Engineer: This site mixes greasy side chains with lysines and asparagines, so a binder has to cover hydrophobic surface without stranding polar groups. The target is an HMA domain-containing protein from the Parcubacteria group, possibly just one domain of it, and the binder is an 83-residue minibinder.

Target sequence: MFTPINIILDKKKENPNFRIFNIQKKCIECEKIIFQELGIDKVKVLNIKNNIITVSCQNKTILNEIQLRKKTILNKIKTNKGYNIKNIKTV

Starting binder: SYEERVERIKKDINETREQVEFIRSQVREGRVEDKEIYKESLRFQREVLEALRKEAIRMGLEELLKQVEELLKMIEELLKQLS

Co-folded model of the target and the binder:
Amino acid sequence: MFTPINIILDKKKENPNFRIFNIQKKCIECEKIIFQELGIDKVKVLNIKNNIITVSCQNKTILNEIQLRKKTILNKIKTNKGYNIKNIKTV
Amino acid sequence: SYEERVERIKKDINETREQVEFIRSQVREGRVEDKEIYKESLRFQREVLEALRKEAIRMGLEELLKQVEELLKMIEELLKQLS
Repeated sequence: MFTPINIILDKKKENPNFRIFNIQKKCIECEKIIFQELGIDKVKVLNIKNNIITVSCQNKTILNEIQLRKKTILNKIKTNKGYNIKNIKTV
Repeated sequence: SYEERVERIKKDINETREQVEFIRSQVREGRVEDKEIYKESLRFQREVLEALRKEAIRMGLEELLKQVEELLKMIEELLKQLS
């Protein structure tokens, strides 16, 4: 009976623009969680690939602080959004 | 079972609501840079909701039908704002 909805969801998996949207959404959500943890608004999550988020900031001290709090940040991402991020890569 | 179908419909509605409300928050915050990506997501969520509406009607799920119709209205408003 849910055959039409399942067909729609299968097409969703194959649509590159919808895939890009979901990655962008996850990046923005991770940025908000990092902001909640650090209180610093200048951090960008650039991408999520292979369950690794790539994070940038002009201030390298902030990047170091992100790595020091990595376990806390990853746990909050898992708890709040259910994303199983393995690691944070800083650039 | 009937109960499992109802719970599946509730889950699908909630997942769609999360996506639509996320888009609305980005529009309200002025953070939409690529309108076409958001519009394509909204069109997909509309497709999903139209299928869920048919199921809710057929199964007599009036409360869930109301939730679906509210989300469809929100999508049309967002698509107008992004046009």

Analyst: Every structure and outcome here is computed, with a prediction rather than an assay deciding each verdict. The binder's first two helices face a mostly helical stretch of the target, from about I5 to K32. Each variant is built on the running best and compared with it.

Engineer: How does the binder swap I37L affect the favourability of binding?

Analyst: It is predicted to fall steeply. I37, on the binder's second helix, rests against the target's F21, and with leucine no reliable pose emerges. The swap only moves a branch along the side chain, and the contacts don't explain why that costs so much.

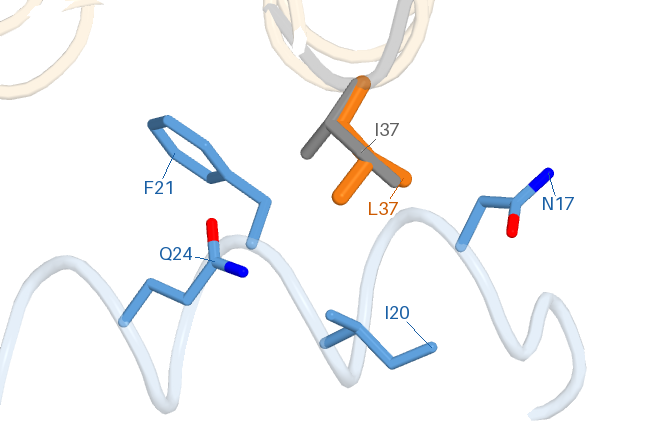
I37L laid onto the earlier pose near target N17, I20, F21 and Q24, with the old side chain gray, the new one orange and target residues blue, as in all the close-ups. The close-ups each come from a single predicted structure, whose polar contacts are dashed; the text counts only contacts that most of the models share.

Engineer: After F22L+F44L, how well does it bind?

Analyst: Less well, by the prediction. Binder F22, on the first helix, covers target F21, K25 and I28, while binder F44, on the second, covers I8, L9, K12 and F18. With both rings gone the placement is uncertain, and this variant can't tell us which swap matters.

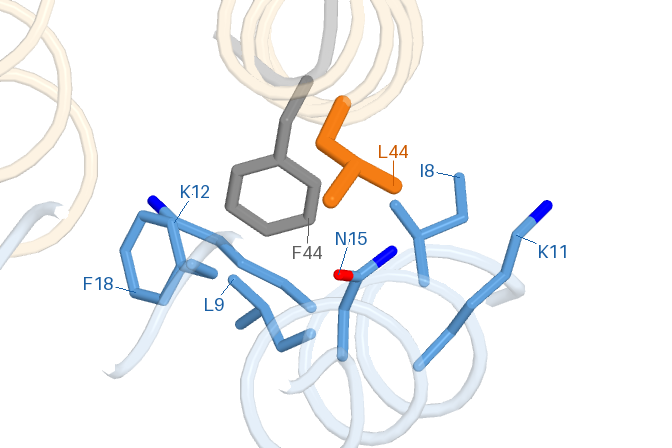
F44L near target I8, L9, K12 and F18.

Engineer: Suppose A51G were present. Would it be a poorer binder?

Analyst: Yes, a much poorer one is expected. A51 only grazes target I5 and I8, yet the variant has no dependable pose. Glycine removes a methyl group and makes helices more flexible, so the second helix may be suffering.

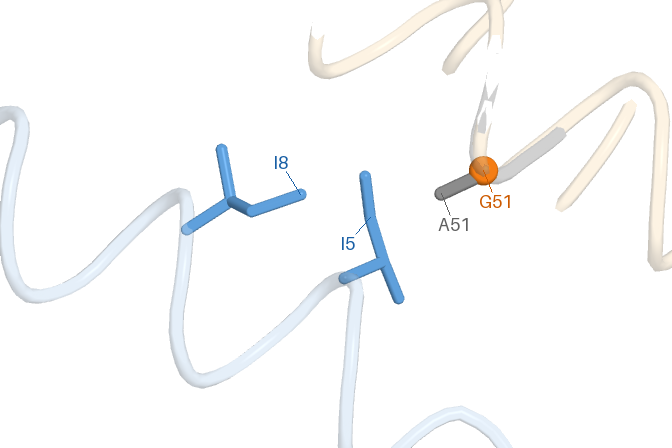
A51G laid onto the earlier pose near target I5 and I8.

Engineer: Is the effect of E40Q on affinity positive, negative or null?

Analyst: Strongly negative, as modelled. E40, on the second helix, lies against target N17 and hydrogen-bonds to it. Glutamine has nearly the same shape but yields no convincing complex, which suggests that the charged carboxylate is the better hydrogen-bond acceptor here.

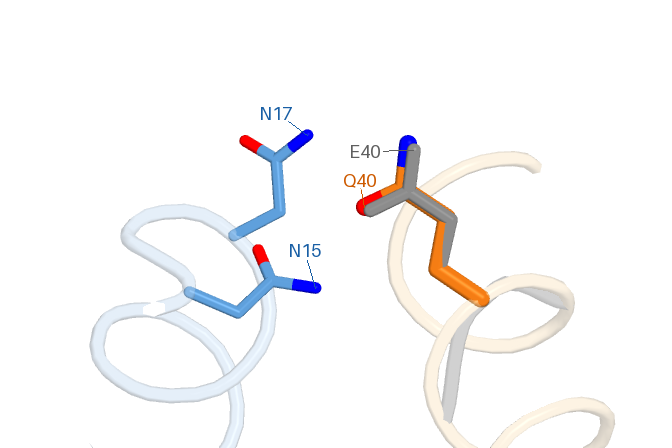
E40Q laid onto the earlier pose near target N15 and N17.

Engineer: Does Q19M push affinity up or down?

Analyst: Far down, in the prediction. Q19, on the first helix, leans on target K25, and with methionine the binder finds no settled position. Methionine offers similar reach without the amide, so a polar tip may matter.

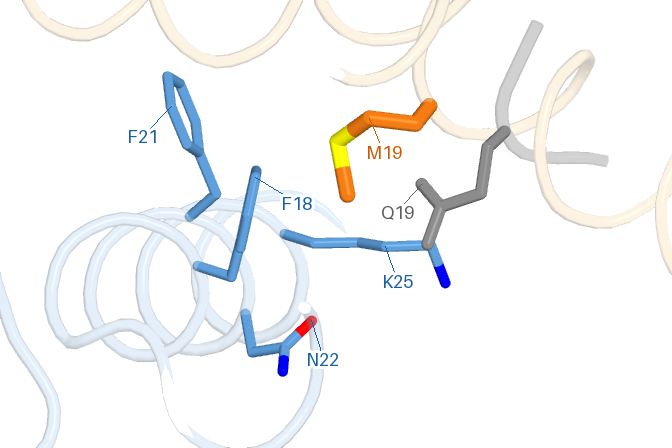
Q19M near target F18, F21, N22 and K25.

Engineer: Does F44V reduce binding?

Analyst: No, it increases predicted binding. Valine keeps target K12 and F18 but gives up I8 and L9, and binder Q19 leaves K25. The lost contacts don't explain a gain, though the ring may have been too bulky for the helix to seat well. F44V enters the running best.

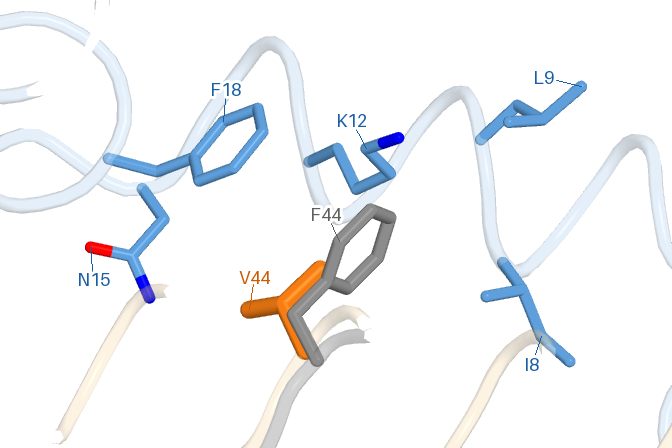
F44V near target I8, L9, K12, N15 and F18.

Engineer: What does E36K do to the favourability of binding?

Analyst: The prediction is essentially unaffected. E36, on the second helix, has no lasting target contact. Lysine just brushes target N17, while binder E47 loses I8. This peripheral position seems to accept either charge, and E36 stays.

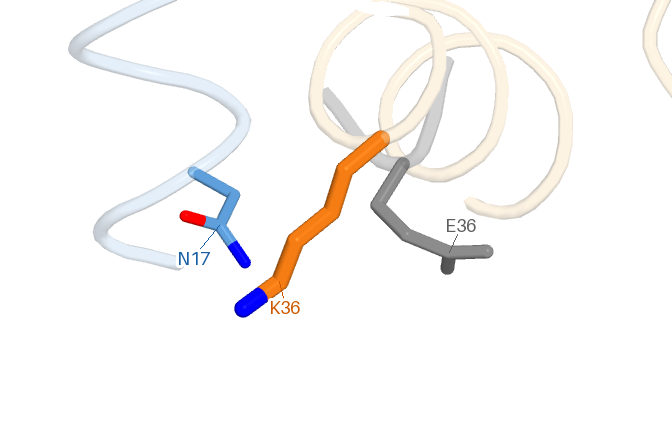
E36K near target N17.

Engineer: How well does it bind after Y38L+S41A?

Analyst: Much better, by the prediction. Both second-helix positions keep their partners, target F21 for 38, and F18 and F21 for 41. Elsewhere in the binder, Q19 gains F21, V44 gains N15 and V48 gains K12, while E47 loses I8. Smaller side chains without hydroxyls plausibly fit these target rings more snugly, but neither swap can take the credit alone. Both are carried forward.

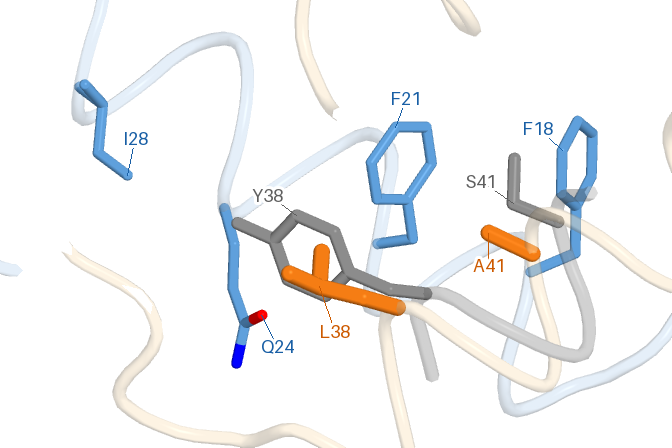
Y38L+S41A near target F18, F21, Q24 and I28.

Engineer: Would Q26K make it a poorer binder?

Analyst: Yes, far poorer in the model. Q26, on the first helix, lightly touches target I28 and K32, and with lysine the pose is no longer trustworthy. Repulsion from K32, on an already lysine-rich face, is a reasonable inference.

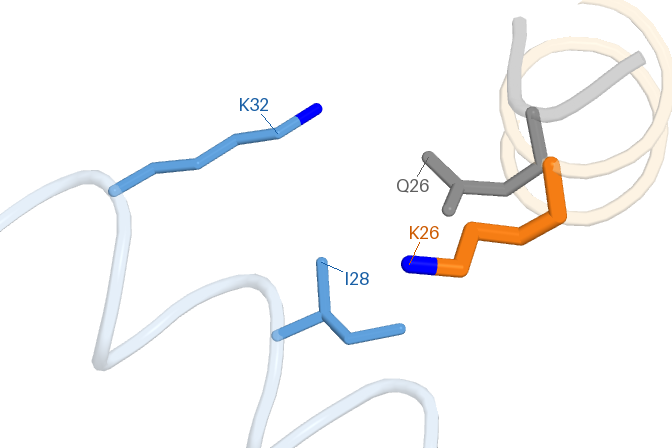
Q26K laid onto the earlier pose near target I28 and K32.

Engineer: On the present running best, is I37L positive, negative or null?

Analyst: Positive for predicted affinity. Leucine meets target N17, I20 and F21, just as isoleucine does in this background, so the contact changes lie elsewhere. Binder Q19 gains a hydrogen bond to N22, L52 reaches L9, and V48 shifts from K12 to K13. Binder A41 loses F18, and R31 loses its salt bridge to target E31.

The same swap hurts the starting design, so the changes at 38, 41 and 44 have presumably altered how leucine fits. I37L joins the running best.

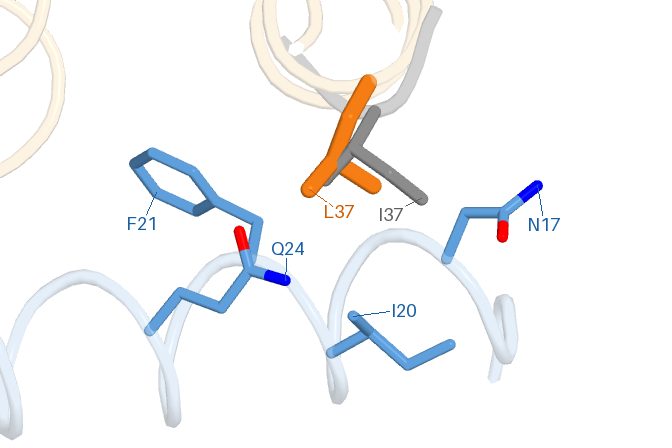
I37L near target N17, I20, F21 and Q24.

Engineer: Which way does Q19T move affinity?

Analyst: Sharply down, as computed. Q19 now spans target F18, F21 and K25 and hydrogen-bonds to N22, whereas threonine keeps only F21. Binder A41 regains F18, but V48 loses K13. Methionine has length and threonine has polarity, so this position appears to need both.

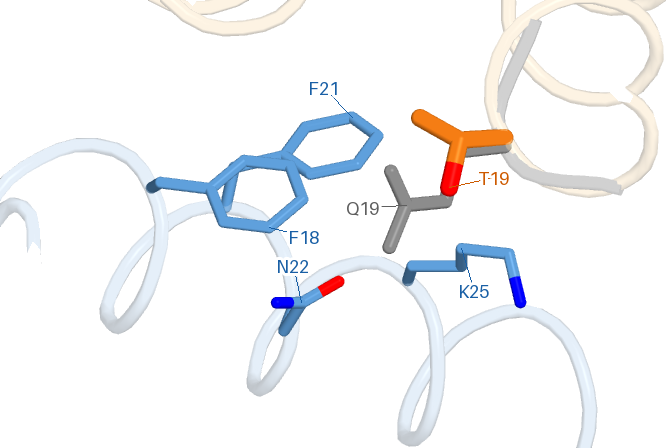
Q19T near target F18, F21, N22 and K25.

Engineer: Does E18D reduce binding?

Analyst: No, predicted binding holds. E18, on the first helix, only skims target K25. Aspartate forms salt bridges with target K25 and K81, and binder A41 regains F18. But the aspartate also sits near the target's negative E29, which may offset those gains, and exposed salt bridges often add little anyway. E18 stays.

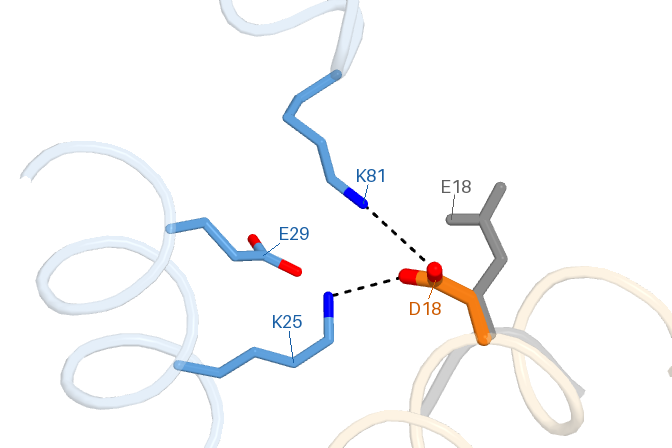
E18D near target K25, E29 and K81.

Engineer: How is the favourability of binding affected by L37I+E47T?

Analyst: It drops a long way in the prediction. Binder L37 lies against target N17, I20 and F21, and binder E47 against K12, but the variant can't be placed with confidence. Isoleucine at 37 is compatible with a good pose in the previous running best, so E47T probably contributes. Threonine is shorter, uncharged and less suited to a helix.

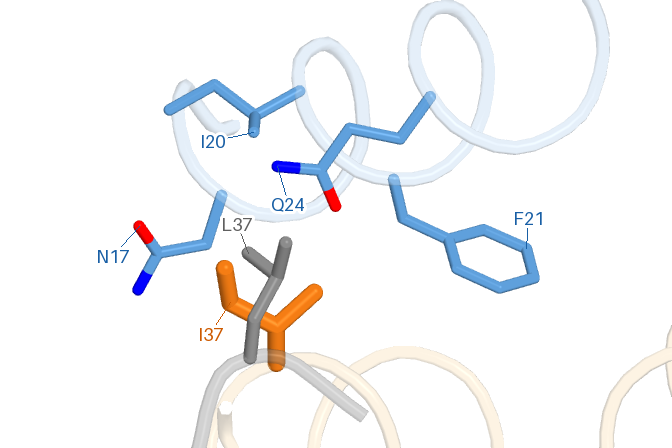
L37I near target N17, I20, F21 and Q24.

Engineer: After Q81K, how well does the binder bind?

Analyst: Probably about as well as before, says the prediction. Position 81 is on the binder's third helix, where neither side chain makes a persistent target contact. The swap isn't kept.

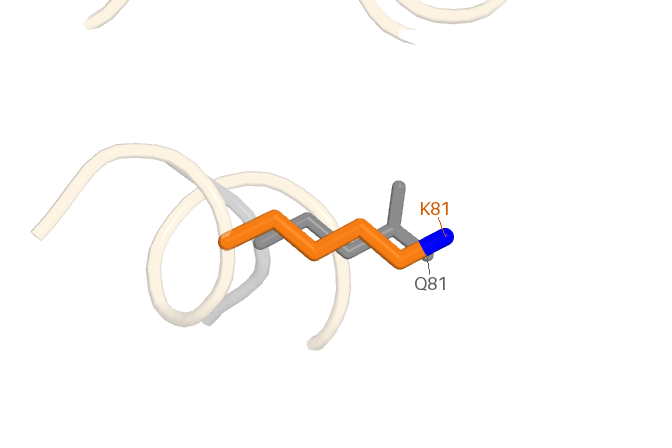
Q81K, with no target residue close enough to be drawn.

Engineer: Suppose F22L+L37I were present. Would binding be poorer?

Analyst: Yes, it is expected to be much poorer, with no credible pose. Binder F22 and L37 both touch target F21, with F22 extending to K25 and I28, and L37 to N17 and I20. The pair may loosen the grip on that ring from both helices at once.

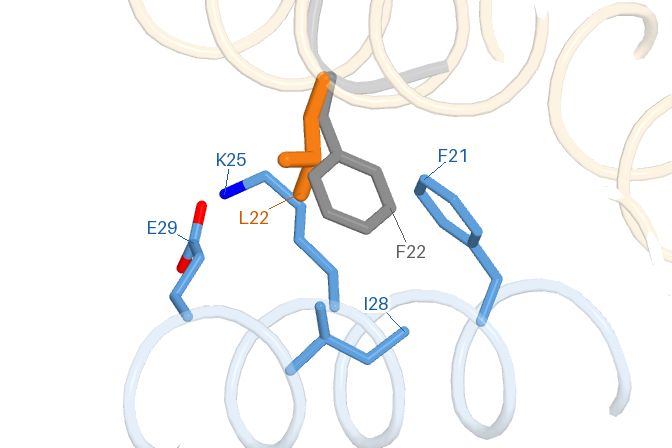
F22L laid onto the earlier pose near target F21, K25, I28 and E29.

Engineer: Is R8E+F22T positive, negative or null for affinity?

Analyst: Heavily negative, as predicted. On the binder's first helix, R8 has only a glancing contact with target N6, and glutamate makes no steady one. The pose changes, and T22 meets target K44 and L46 instead of F21, K25 and I28. Losing the large hydrophobic ring is the likelier cause, though the two swaps aren't separated.

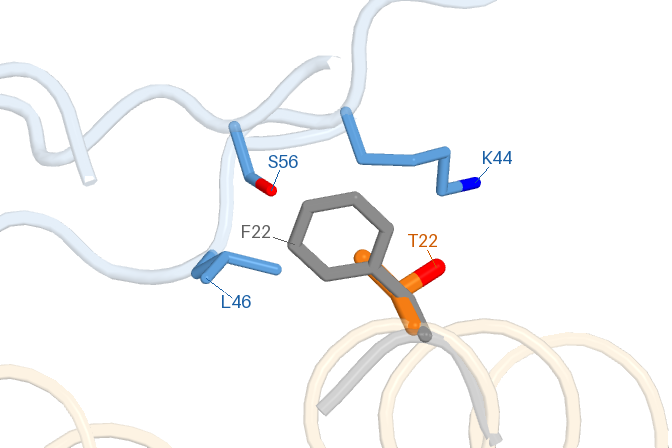
F22T near target K44, L46 and S56, with the old binder laid onto the new pose.

Engineer: In your opinion, does E47Y push affinity up or down?

Analyst: Well down, in the model. Tyrosine retains target K12 and adds I8, and binder A51 settles against I5, so the contacts alone don't explain it. Like threonine, though, tyrosine removes a negative charge beside K12, which may matter more than extra packing.

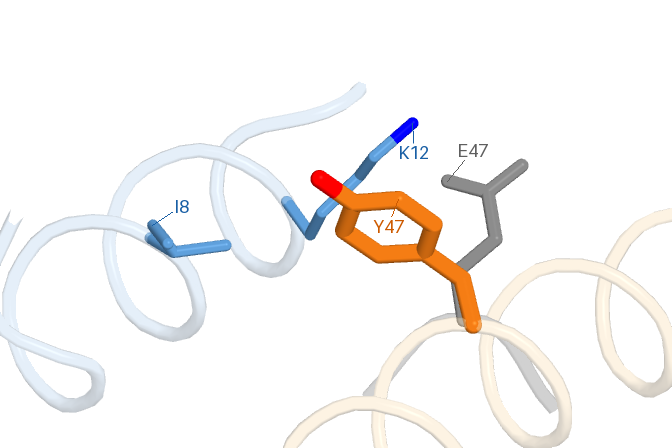
E47Y near target I8 and K12.

Engineer: Does F22L by itself reduce binding?

Analyst: Yes, predicted binding falls greatly. Phenylalanine bridges target F21, K25 and I28, and with leucine no reliable complex forms. This isolates position 22 and suggests that being hydrophobic isn't enough. The broad, flat ring probably covers the target's ring and the lysine's carbon chain in a way leucine can't.

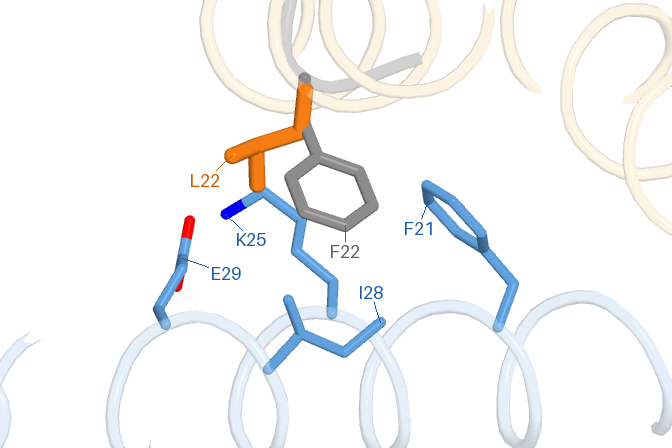
F22L laid onto the earlier pose near target F21, K25, I28 and E29.

Engineer: What happens to the favourability of binding with L37V+A51N?

Analyst: It is computed to go down a great deal. Valine keeps target I20 and F21 but loses N17. A51 lightly touches target I5, I8, L9 and K12, while asparagine brushes only I8. Elsewhere, binder D12 loses L9, V48 loses K13 and Q19 loses its hydrogen bond to N22, although A41 gains F18 and V44 gains K12. Valine may be too short, or asparagine too polar for that greasy patch, and either could be responsible.

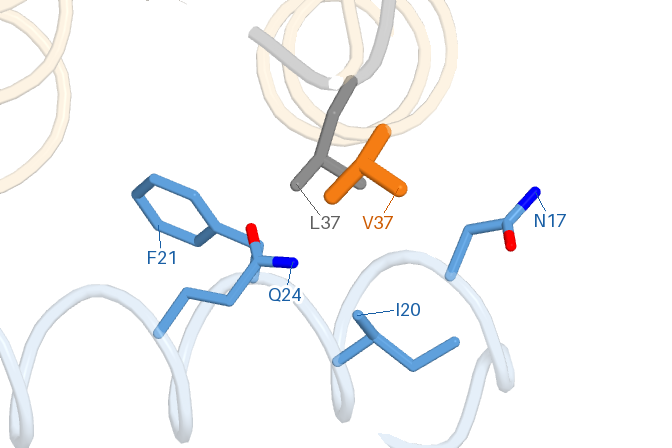
L37V near target N17, I20, F21 and Q24.

Engineer: Which design is best overall?

Analyst: The one carrying I37L+Y38L+S41A+F44V. It has a confidently modelled interface and is predicted to bind far better than the start.

Final binder: SYEERVERIKKDINETREQVEFIRSQVREGRVEDKELLKEALRVQREVLEALRKEAIRMGLEELLKQVEELLKMIEELLKQLS

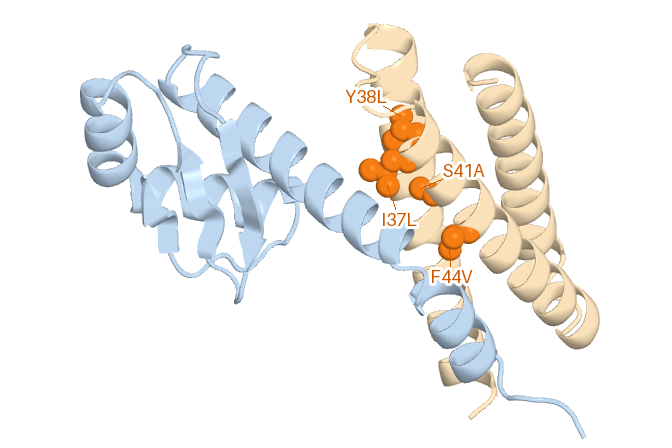
The whole final complex, with the target pale blue, the binder pale orange and the side chains that differ from the start as orange spheres.

Engineer: So what does this target want from a binder?

Analyst: The predictions favor a close hydrophobic fit around target F21 and F18. On the binder, that means an aromatic ring at 22, with I23 beside it, and compact nonpolar side chains along the second helix: leucine at 38 and alanine at 41 as a pair, valine at 44, and leucine at 37 once those are in place. Farther along, binder V48 and L52 cover target L9, and alanine is the favored choice at 51.

Around that core, the predictions favor specific polar partners: binder Q19 for target N22, E40 for N17 and E47 beside K12. Binder D12 and E15 also form salt bridges with target K13, though no variant tests them. Binder positions 18, 36 and 81 tolerate the swaps tried without gaining from them.

They argue against shrinking the ring at 22, taking length or polarity from 19, neutralizing 40 or 47, putting lysine at 26 near target K32, or putting glycine at 51. Added contacts don't guarantee better predicted binding, and a swap that hurts in one background can help once its neighbours change.